Designing an antibody Fv against eIF1

The target is eukaryotic translation initiation factor eIF1: MSIQNLNTFDPFADAIKGADDDVQDGLVHIRIQQRNGRKTLTTVQGLSAEYDLKKIVRSCKKEFACNGTVIEHPEYGEVLQLQGDQRENICQWLTKVGLAKSDQLKVHGF

The starting Fv, numbered sequentially along each chain: VH: QVQLVQSGAEVKKPGASVKVSCKASGYTFANYAMHWVRQAPGQGLEWMGYIELFFESLKYNEKFKGKATMTSDTSASTAYMELSSLRSDDTAVYYCARRKPLGDSFDYWGQGTTVTVSS VL: DIVMTQSPSTLSASVGDRVTITCKASQSISNYLAWYQQKPGKAPKLLISDATSLQSGVPSRFSGSGSGTEFTLTISSLQPDDFATYFCQQLKSAPLTFGQGTKLEIK

Backbone model:
Amino acid sequence: MSIQNLNTFDPFADAIKGADDDVQDGLVHIRIQQRNGRKTLTTVQGLSAEYDLKKIVRSCKKEFACNGTVIEHPEYGEVLQLQGDQRENICQWLTKVGLAKSDQLKVHGF
Amino acid sequence: QVQLVQSGAEVKKPGASVKVSCKASGYTFANYAMHWVRQAPGQGLEWMGYIELFFESLKYNEKFKGKATMTSDTSASTAYMELSSLRSDDTAVYYCARRKPLGDSFDYWGQGTTVTVSS
Amino acid sequence: DIVMTQSPSTLSASVGDRVTITCKASQSISNYLAWYQQKPGKAPKLLISDATSLQSGVPSRFSGSGSGTEFTLTISSLQPDDFATYFCQQLKSAPLTFGQGTKLEIK
């Protein structure tokens, strides 16, 4: 197998950079969303498509004693949605159970 | 090239309302949070709140609840902020600002809309 | 509310000087801090995200450091274009508060 030239043209990579800078970077992004005044939601995007997010959300609901669901986002794909500010909990849980390494996680502020 | 273009300056009397617009271009408007920030003459910056349509997120700084109403029109890629029951201390420059998608900051700002409230 | 306190409020400096502006948070904000530059009559311009990450297009003479409660913006060699007011902002929790600003003036 030759290792000489791994540079390939990707027309979608250029379009993504030009239109939506920094939307996708290969990390798992953990964010907070405020809805209906005081309700807080935690979103997790960028988990591998190989994972069954319905099973993951079921486990998170038990572990964090919160509501949760999986939604489909037009740009991010499947997104795990948890009620409350679960940023610390989900970050620790994902690394504990081996679904993401700590250097693969970006925890965002508000 | 991301750009936020705001509506022009407004002069209002006390008790009136004003609706400031912020037209976005160069990105998919509905997928990003839009924040509003005010700056009274000679003063610092004050966060007013944000709106994000996909997750139906909306949060006001408590100081501006009842004063400010933030809305969006996805088909026009435009965010709006309406200020009601204007008083002289609502005189300020009002900015829209986009939440940076992959970092903690506001990466693009509108040019500002000056609202002057005088008798 | 998390209070952001900048020091100094006003700084006089000459072209070529190294300047440092400090921002202190009333409680830990981890690295959820941004730095902005504002010139008279203009909107703020983003310099630094997440305490240390330089925004694309910002000159490398700008740098940010710190975490927790104390943060620093440094301009390594002041240029004429750098005379402006500088603001820090915490993005840990609402309300997303700004420091009161530091006005950098020509000496």
């Amino acid at each position: 197998m030759s290792i000489q030239n791994l540079n390939t043209f990707d027309p979608f990579a250029d379009a993504i950079k030009g239109a939506d800078d920094d939307v996708q970077d290969g990390l798992v992004h953990i964010r907070i969303q405020q809805r209906n005044g005081r309700k807080t939601l935690t979103t997790v995007q960028g988990l591998s498509a190989e994972y069954d997010l319905k099973k993951i959300v079921r486990s998170c609901k038990k572990e964090f004693a919160c509501n949760g669901t999986v939604i489909e986002h037009p740009e991010y794909g499947e997104v795990l949605q948890l009620q409350g500010d679960q940023r610390e909990n989900i970050c620790q849980w994902l690394t504990k159970v081996g679904l993401a390494k700590s250097d693969q996680l970006k925890v965002h502020g508000f | 090239q991301v750009q936020l273009v705001q509506s022009g300056a407004e002069v209002k009397k006390p008790g009136a309302s004003v609706k400031v617009s912020c037209k976005a271009s160069g990105y998919t408007f509905a997928n990003y949070a839009m924040h509003w920030v005010r700056q009274a003459p000679g003063q610092g910056l004050e966060w007013m709140g944000y709106i994000e349509l996909f997750f139906e997120s909306l949060k006001y700084n408590e100081k501006f609840k009842g004063k400010a109403t933030m809305t969006s029109d996805t088909s026009a890629s435009t965010a709006y902020m309406e200020l009601s029951s204007l008083r002289s201390d609502d005189t300020a420059v009002y900015y829209c600002a986009r939440r940076k998608p992959l970092g903690d900051s506001f990466d693009y700002w509108g040019q500002g809309t000056t609202v002057t409230v005088s008798s | 509310d998390i209070v952001m306190t900048q020091s100094p409020s006003t700084l006089s400096a000459s072209v070529g000087d190294r300047v440092t502006i400090t921002c202190k948070a009333s409680q830990s904000i981890s690295n959820y801090l941004a730095w902005y530059q504002q010139k008279p009559g203009k909107a703020p311009k983003l310099l630094i995200s997440d305490a240390t990450s330089l925004q694309s297009g910002v000159p490398s003479r700008f740098s940010g450091s710190g975490s927790g409660t104390e943060f620093t913006l440094t301009i390594s060699s002041l240029q004429p274009d750098d005379f402006a007011t500088y603001f820090c902002q915490q993005l840990k929790s609402a309300p997303l508060t700004f420091g009161q600003g530091t006005k950098l003036e020509i000496k």

All structures and binding changes described here are computed predictions, not experimental observations.

Trial 1. Q: Heavy-chain Gly103, in CDR-H3, just grazes the target's His108. In which direction does changing glycine 103 to tyrosine push predicted binding? A: Sharply downward. The variant has no reliable bound structure. A bulky ring probably does not fit here, or the loop needs glycine's flexibility.

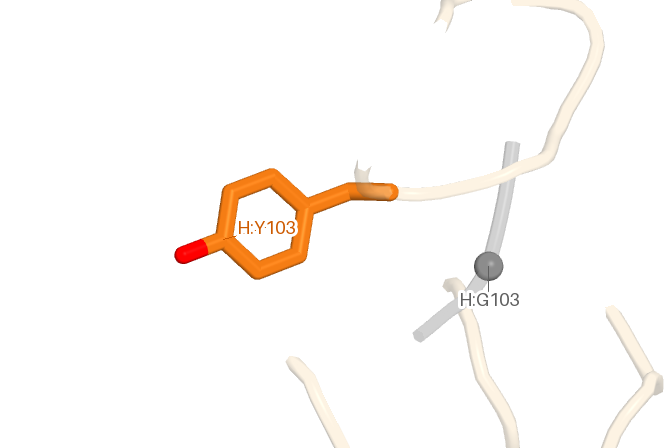
Heavy-chain glycine 103 to tyrosine, with old in gray and new in orange; target residues, blue in close-ups, are too distant to appear here. In every panel, a dashed line is a polar contact in that particular model; a bond that most other predictions lack is treated as absent in the text.

Trial 2. Q: In CDR-H2, heavy-chain Tyr50 rests against the target's Gln34 and Phe110 and hydrogen-bonds to the Gln34 backbone, as does the backbone of heavy-chain Leu58. What do tyrosine 50 to tryptophan and leucine 58 to aspartate together do to binding? A: They severely impair predicted binding. No dependable pose emerges. The larger ring may crowd the interface, or the new charge may be poorly accommodated, but their effects cannot be separated.

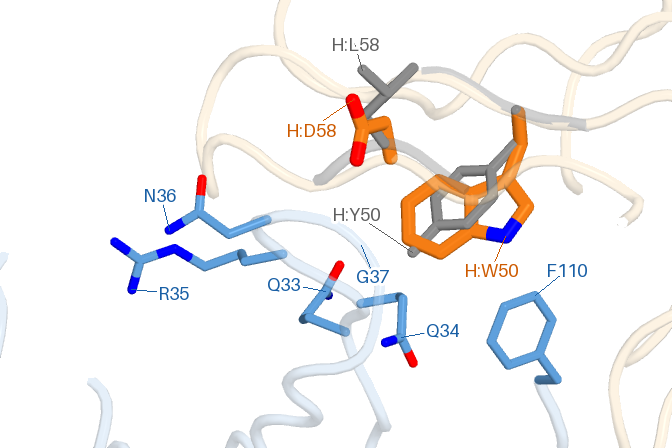
Heavy-chain tyrosine 50 to tryptophan and leucine 58 to aspartate, overlaid on the baseline pose near target Gln34, Asn36 and Phe110.

Trial 3. Q: Heavy-chain Phe55, in CDR-H2, lies against the target's Gln33, Thr43, Ile71 and His73, while light-chain Ser56, in CDR-L2, makes no lasting contact. With phenylalanine 55 to tyrosine and serine 56 to arginine, does the Fv hold on as well as before? A: Yes, and it is predicted to hold on better. Tyr55 keeps the same partners, Arg56 brushes target Lys17 and Gly18, and heavy-chain Asn31 gains contact with target Pro74. Arginine may suit the acidic stretch from target Asp20 to Asp22, though this trial isolates neither replacement. Both enter the baseline.

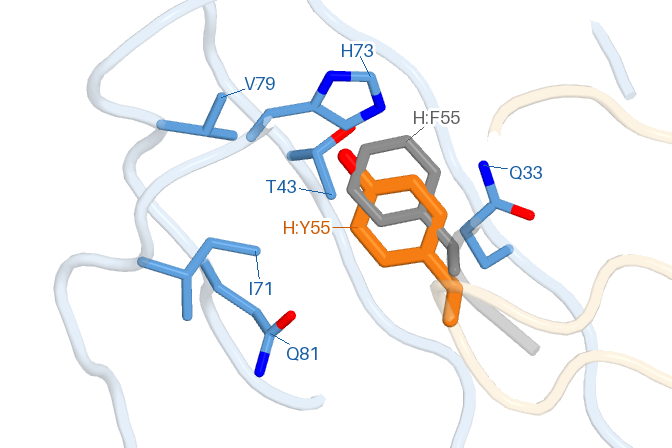
Heavy-chain phenylalanine 55 to tyrosine, with target Gln33, Thr43, Ile71 and His73.

Trial 4. Q: Heavy-chain Arg99, in CDR-H3, hydrogen-bonds to the backbone of the target's last residue, Phe110. Does arginine 99 to isoleucine improve binding? A: No, it makes predicted binding much worse. The Fv can no longer be placed with confidence. A branched, nonpolar side chain may suit neither the loop's shape nor the polar groups nearby.

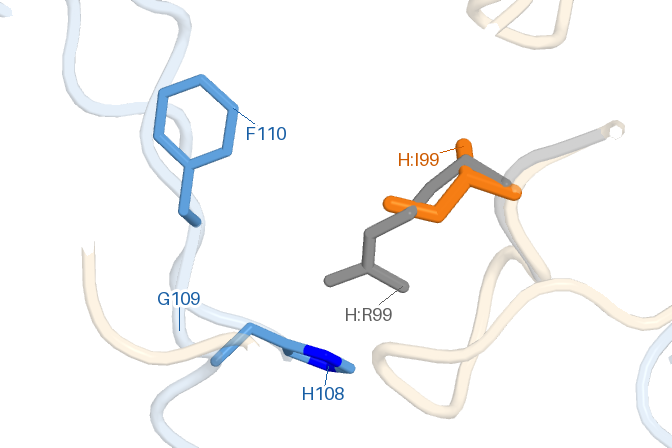
Heavy-chain arginine 99 to isoleucine, overlaid on the baseline pose beside target His108, Gly109 and Phe110.

Trial 5. Q: In the current baseline, heavy-chain Leu58 touches the target's Asn36, and their backbones share a hydrogen bond. What is the binding outcome of leucine 58 to threonine? A: A large predicted reduction. No trustworthy pose is available to explain it. Since both variants lacking this leucine fare badly, it may help position the CDR-H2 backbone against the target.

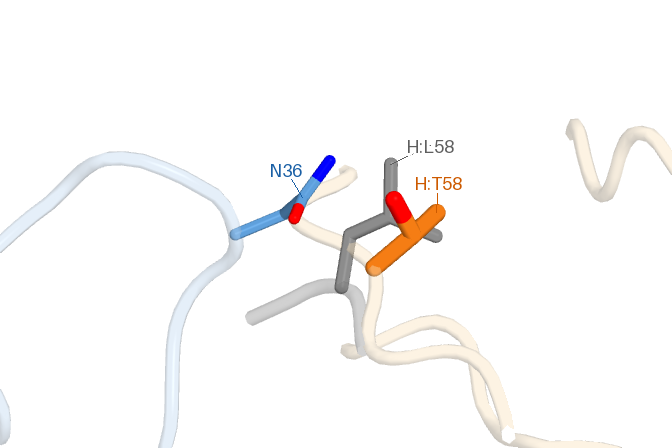
Heavy-chain leucine 58 to threonine, overlaid on the baseline pose beside target Asn36.

Trial 6. Q: Heavy-chain Tyr50 still hydrogen-bonds to the target's Gln34 backbone and touches its Phe110. Which way does tyrosine 50 to isoleucine push predicted binding? A: Upward. Isoleucine gives up the hydrogen bond but stays against Phe110. A compact hydrophobic neighbor seems to suit that ring better than a large aromatic one. Ile50 joins the baseline.

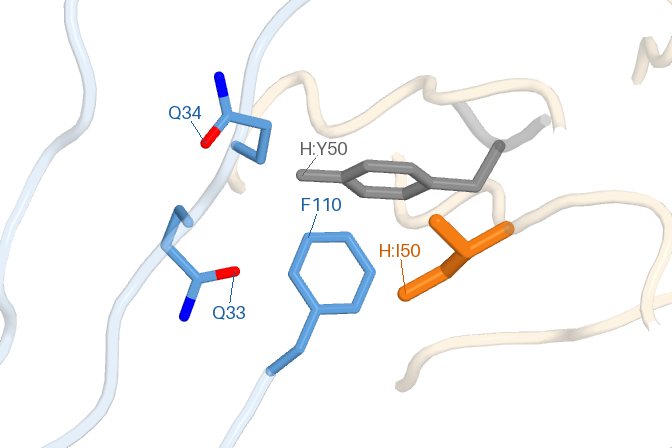
Heavy-chain tyrosine 50 to isoleucine, with target Gln33, Gln34 and Phe110.

Trial 7. Q: Heavy-chain Ser57, in CDR-H2, hydrogen-bonds to the target's Gln33. What does serine 57 to phenylalanine do to binding? A: It greatly impairs modelled binding. The ring reaches target Gln33, Gln34 and Phe110, but the hydrogen bond disappears. Heavy-chain Tyr55 and Lys59 also lose their packing against target His73 and Gln34, respectively. The added bulk probably displaces its neighbors.

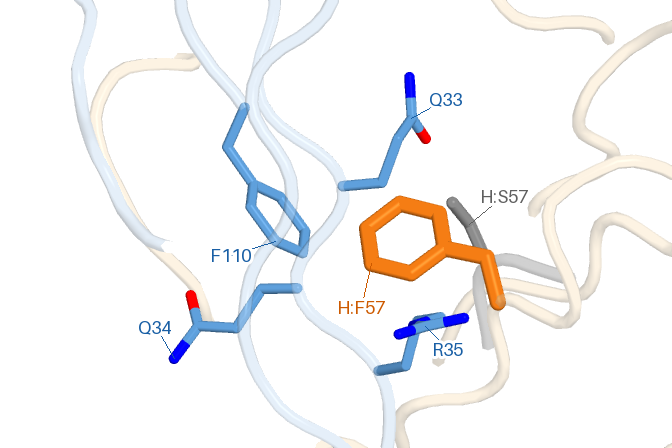
Heavy-chain serine 57 to phenylalanine, with target Gln33, Gln34, Arg35 and Phe110.

Trial 8. Q: Light-chain Arg56 now forms a salt bridge with the target's Asp20. Does the arginine 56 to phenylalanine variant hold on as well as the baseline? A: No, it is predicted to hold on far less well. Phenylalanine leans on target Lys17 instead, which apparently cannot make up for the lost charge pair.

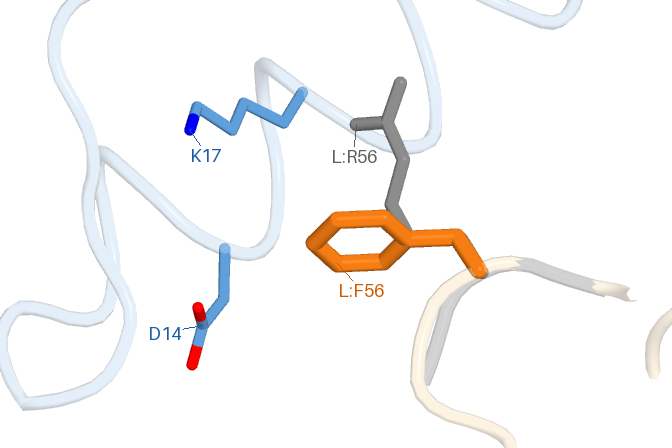
Light-chain arginine 56 to phenylalanine, with the baseline overlaid on the variant's pose near target Asp14 and Lys17.

Trial 9. Q: Heavy-chain Leu102, in CDR-H3, nestles against the target's Asp22, Val23, Gln24, Asp25 and His29. Does leucine 102 to histidine improve binding? A: No, it makes predicted binding worse. Histidine touches and hydrogen-bonds to His29 but lets go of the other partners. Hydrogen bonds also vanish between heavy-chain Asn31 and target Glu75, and between the backbones of light-chain Lys92 and target Phe110. Leucine's shape seems to matter more than a new polar contact.

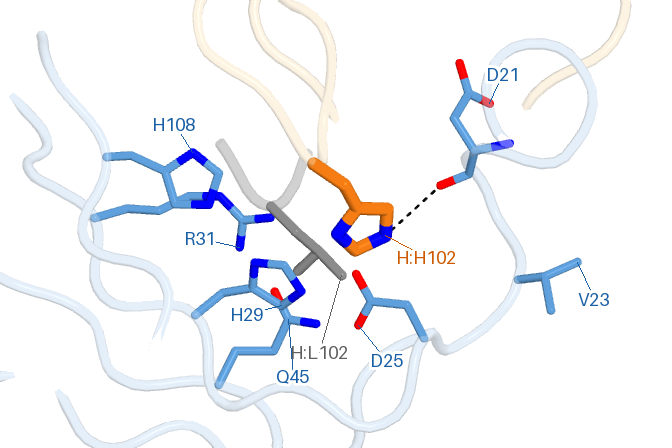
Heavy-chain leucine 102 to histidine, with target Val23, Asp25 and His29.

Trial 10. Q: Heavy-chain Tyr55 covers the target's Gln33, Thr43, Ile71 and His73. What is the binding outcome of tyrosine 55 to histidine? A: A steep predicted reduction. The bound arrangement becomes uncertain. A smaller, more polar ring probably covers this partly hydrophobic patch less well than tyrosine or phenylalanine.

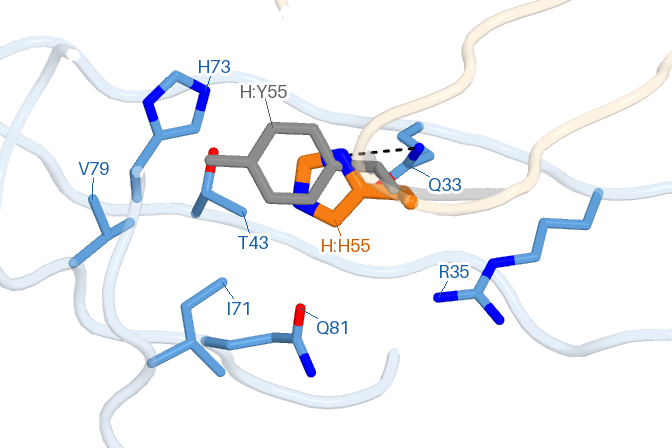
Heavy-chain tyrosine 55 to histidine, with target Gln33, Thr43, Ile71 and His73.

Trial 11. Q: Heavy-chain Glu52, in CDR-H2, only skims the target's Gln33. In which direction does glutamate 52 to serine push predicted binding? A: Downward. Serine makes no persistent contact, but so small a loss hardly explains the result. Glutamate's charge might complement the target's Arg31 or Arg35 at a distance.

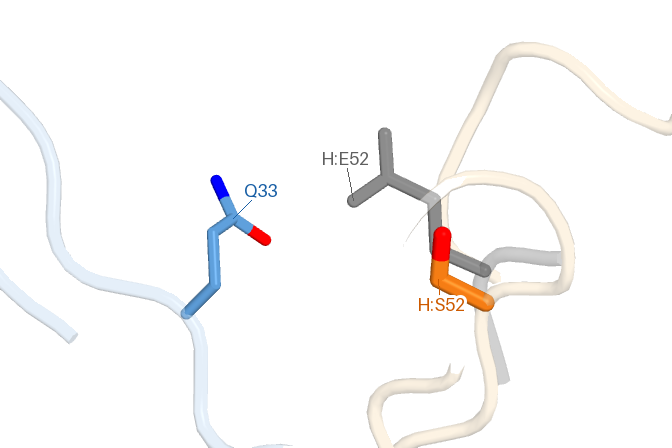
Heavy-chain glutamate 52 to serine, with target Gln33.

Trial 12. Q: Light-chain Tyr32, in CDR-L1, lies along the target's Val107, His108 and Gly109 and hydrogen-bonds to the Val107 backbone. What does tyrosine 32 to asparagine do to binding? A: It impairs computed binding. Asparagine keeps the hydrogen bond but loses the packing, while heavy-chain Asn31 gains packing against target Glu75. The ring's broad surface is probably what counts here.

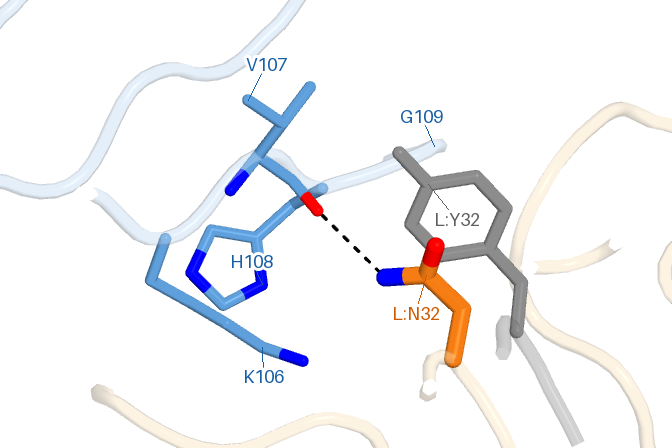
Light-chain tyrosine 32 to asparagine, with target Lys106 through Gly109.

Trial 13. Q: Heavy-chain Leu102 spans the target's loop from Asp22 to Asp25, along with its His29. Does the leucine 102 to valine variant hold on as well? A: No, it is expected to hold on less well. Valine touches target His29 and His108 but misses the loop, although heavy-chain Pro101 picks up target Val23. Heavy-chain Thr28 loses its hydrogen bond to target Glu75, and heavy-chain Asp104 and light-chain Tyr32 lose packing against target His108 and Val107, respectively. Hydrophobicity alone seems insufficient without leucine's reach.

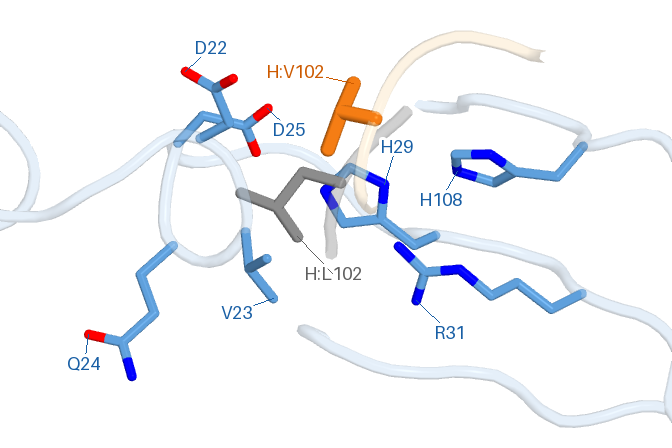
Heavy-chain leucine 102 to valine, with target Asp22 through Asp25, His29 and His108.

Trial 14. Q: In the current baseline, heavy-chain Arg99 sits near the target's Arg31, another positive charge. Does arginine 99 to glutamine improve binding? A: Yes, predicted binding improves. Glutamine settles against target Phe110, which framework heavy-chain Trp47 stops touching. Heavy-chain Asn31 gains a backbone hydrogen bond to target His73 and packing against Glu75, and heavy-chain Tyr32 meets target Tyr76, though heavy-chain Thr28 and Tyr32 lose hydrogen bonds to Glu75. Glutamine probably relieves repulsion while staying polar and flexible, unlike the isoleucine tried on an earlier baseline. Gln99 is carried forward.

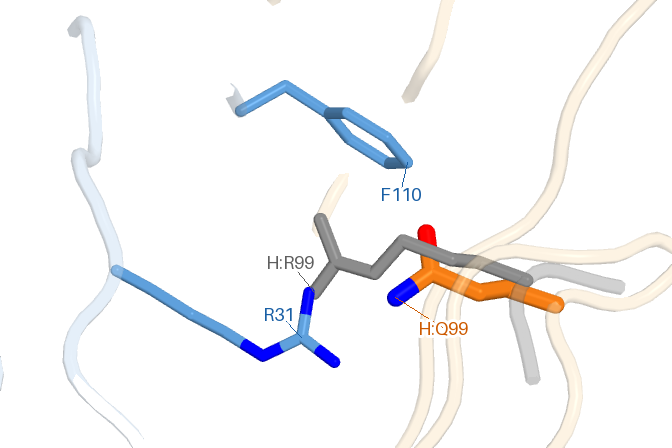
Heavy-chain arginine 99 to glutamine, with target Arg31 and Phe110.

Trial 15. Q: Heavy-chain Tyr55 now rests on the target's Gln33, Thr43 and Ile71. What is the binding outcome of tyrosine 55 to phenylalanine? A: No meaningful predicted shift, so the baseline keeps tyrosine. Phenylalanine has the same partners. Heavy-chain Tyr32 regains its hydrogen bond to target Glu75, and heavy-chain Ser57 loses contact with target Arg35. The hydroxyl appears dispensable, suggesting that light-chain Arg56 supplies the gain in trial 3.

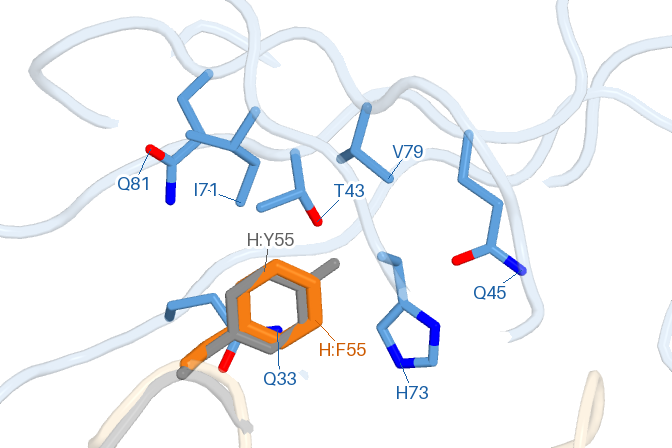
Heavy-chain tyrosine 55 to phenylalanine, with target Gln33, Thr43 and Ile71.

The best design, from trial 14, has a confidently modelled interface and is predicted to bind far better than the start. It combines heavy-chain tyrosine 50 to isoleucine, phenylalanine 55 to tyrosine and arginine 99 to glutamine with light-chain serine 56 to arginine.

Its sequence: VH: QVQLVQSGAEVKKPGASVKVSCKASGYTFANYAMHWVRQAPGQGLEWMGIIELFYESLKYNEKFKGKATMTSDTSASTAYMELSSLRSDDTAVYYCARQKPLGDSFDYWGQGTTVTVSS VL: DIVMTQSPSTLSASVGDRVTITCKASQSISNYLAWYQQKPGKAPKLLISDATSLQRGVPSRFSGSGSGTEFTLTISSLQPDDFATYFCQQLKSAPLTFGQGTKLEIK

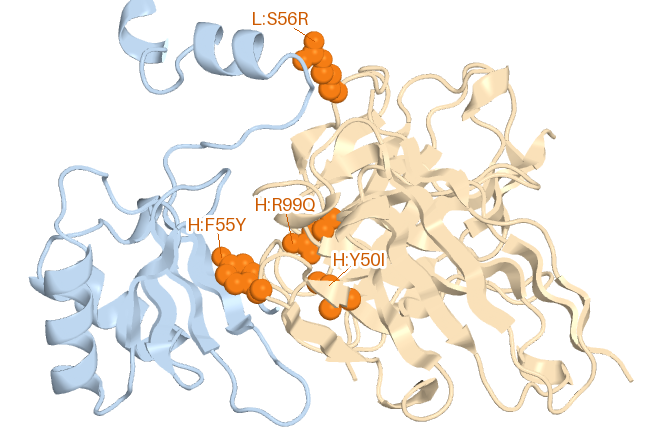
The final complex, with the target pale blue, the Fv pale orange and the replaced side chains as orange spheres.

The predictions favor surrounding the target's Phe110 with a compact hydrophobic residue at heavy-chain 50 and a neutral, polar one at heavy-chain 99. They favor tyrosine or phenylalanine at heavy-chain 55 over target Ile71, tyrosine at light-chain 32 beside target Val107, and a positive charge at light-chain 56 near target Asp20. Leucine is preferred at heavy-chain 102, where it reaches the target's acidic loop, and at heavy-chain 58, where the two backbones pair.

They disfavor bulky rings in place of heavy-chain Ser57 or Gly103, isoleucine at heavy-chain 99, histidine at heavy-chain 55, and trimming heavy-chain Glu52 to serine. At light-chain 32 and heavy-chain 102, a hydrogen bond appears to be no substitute for broad, well-fitted packing.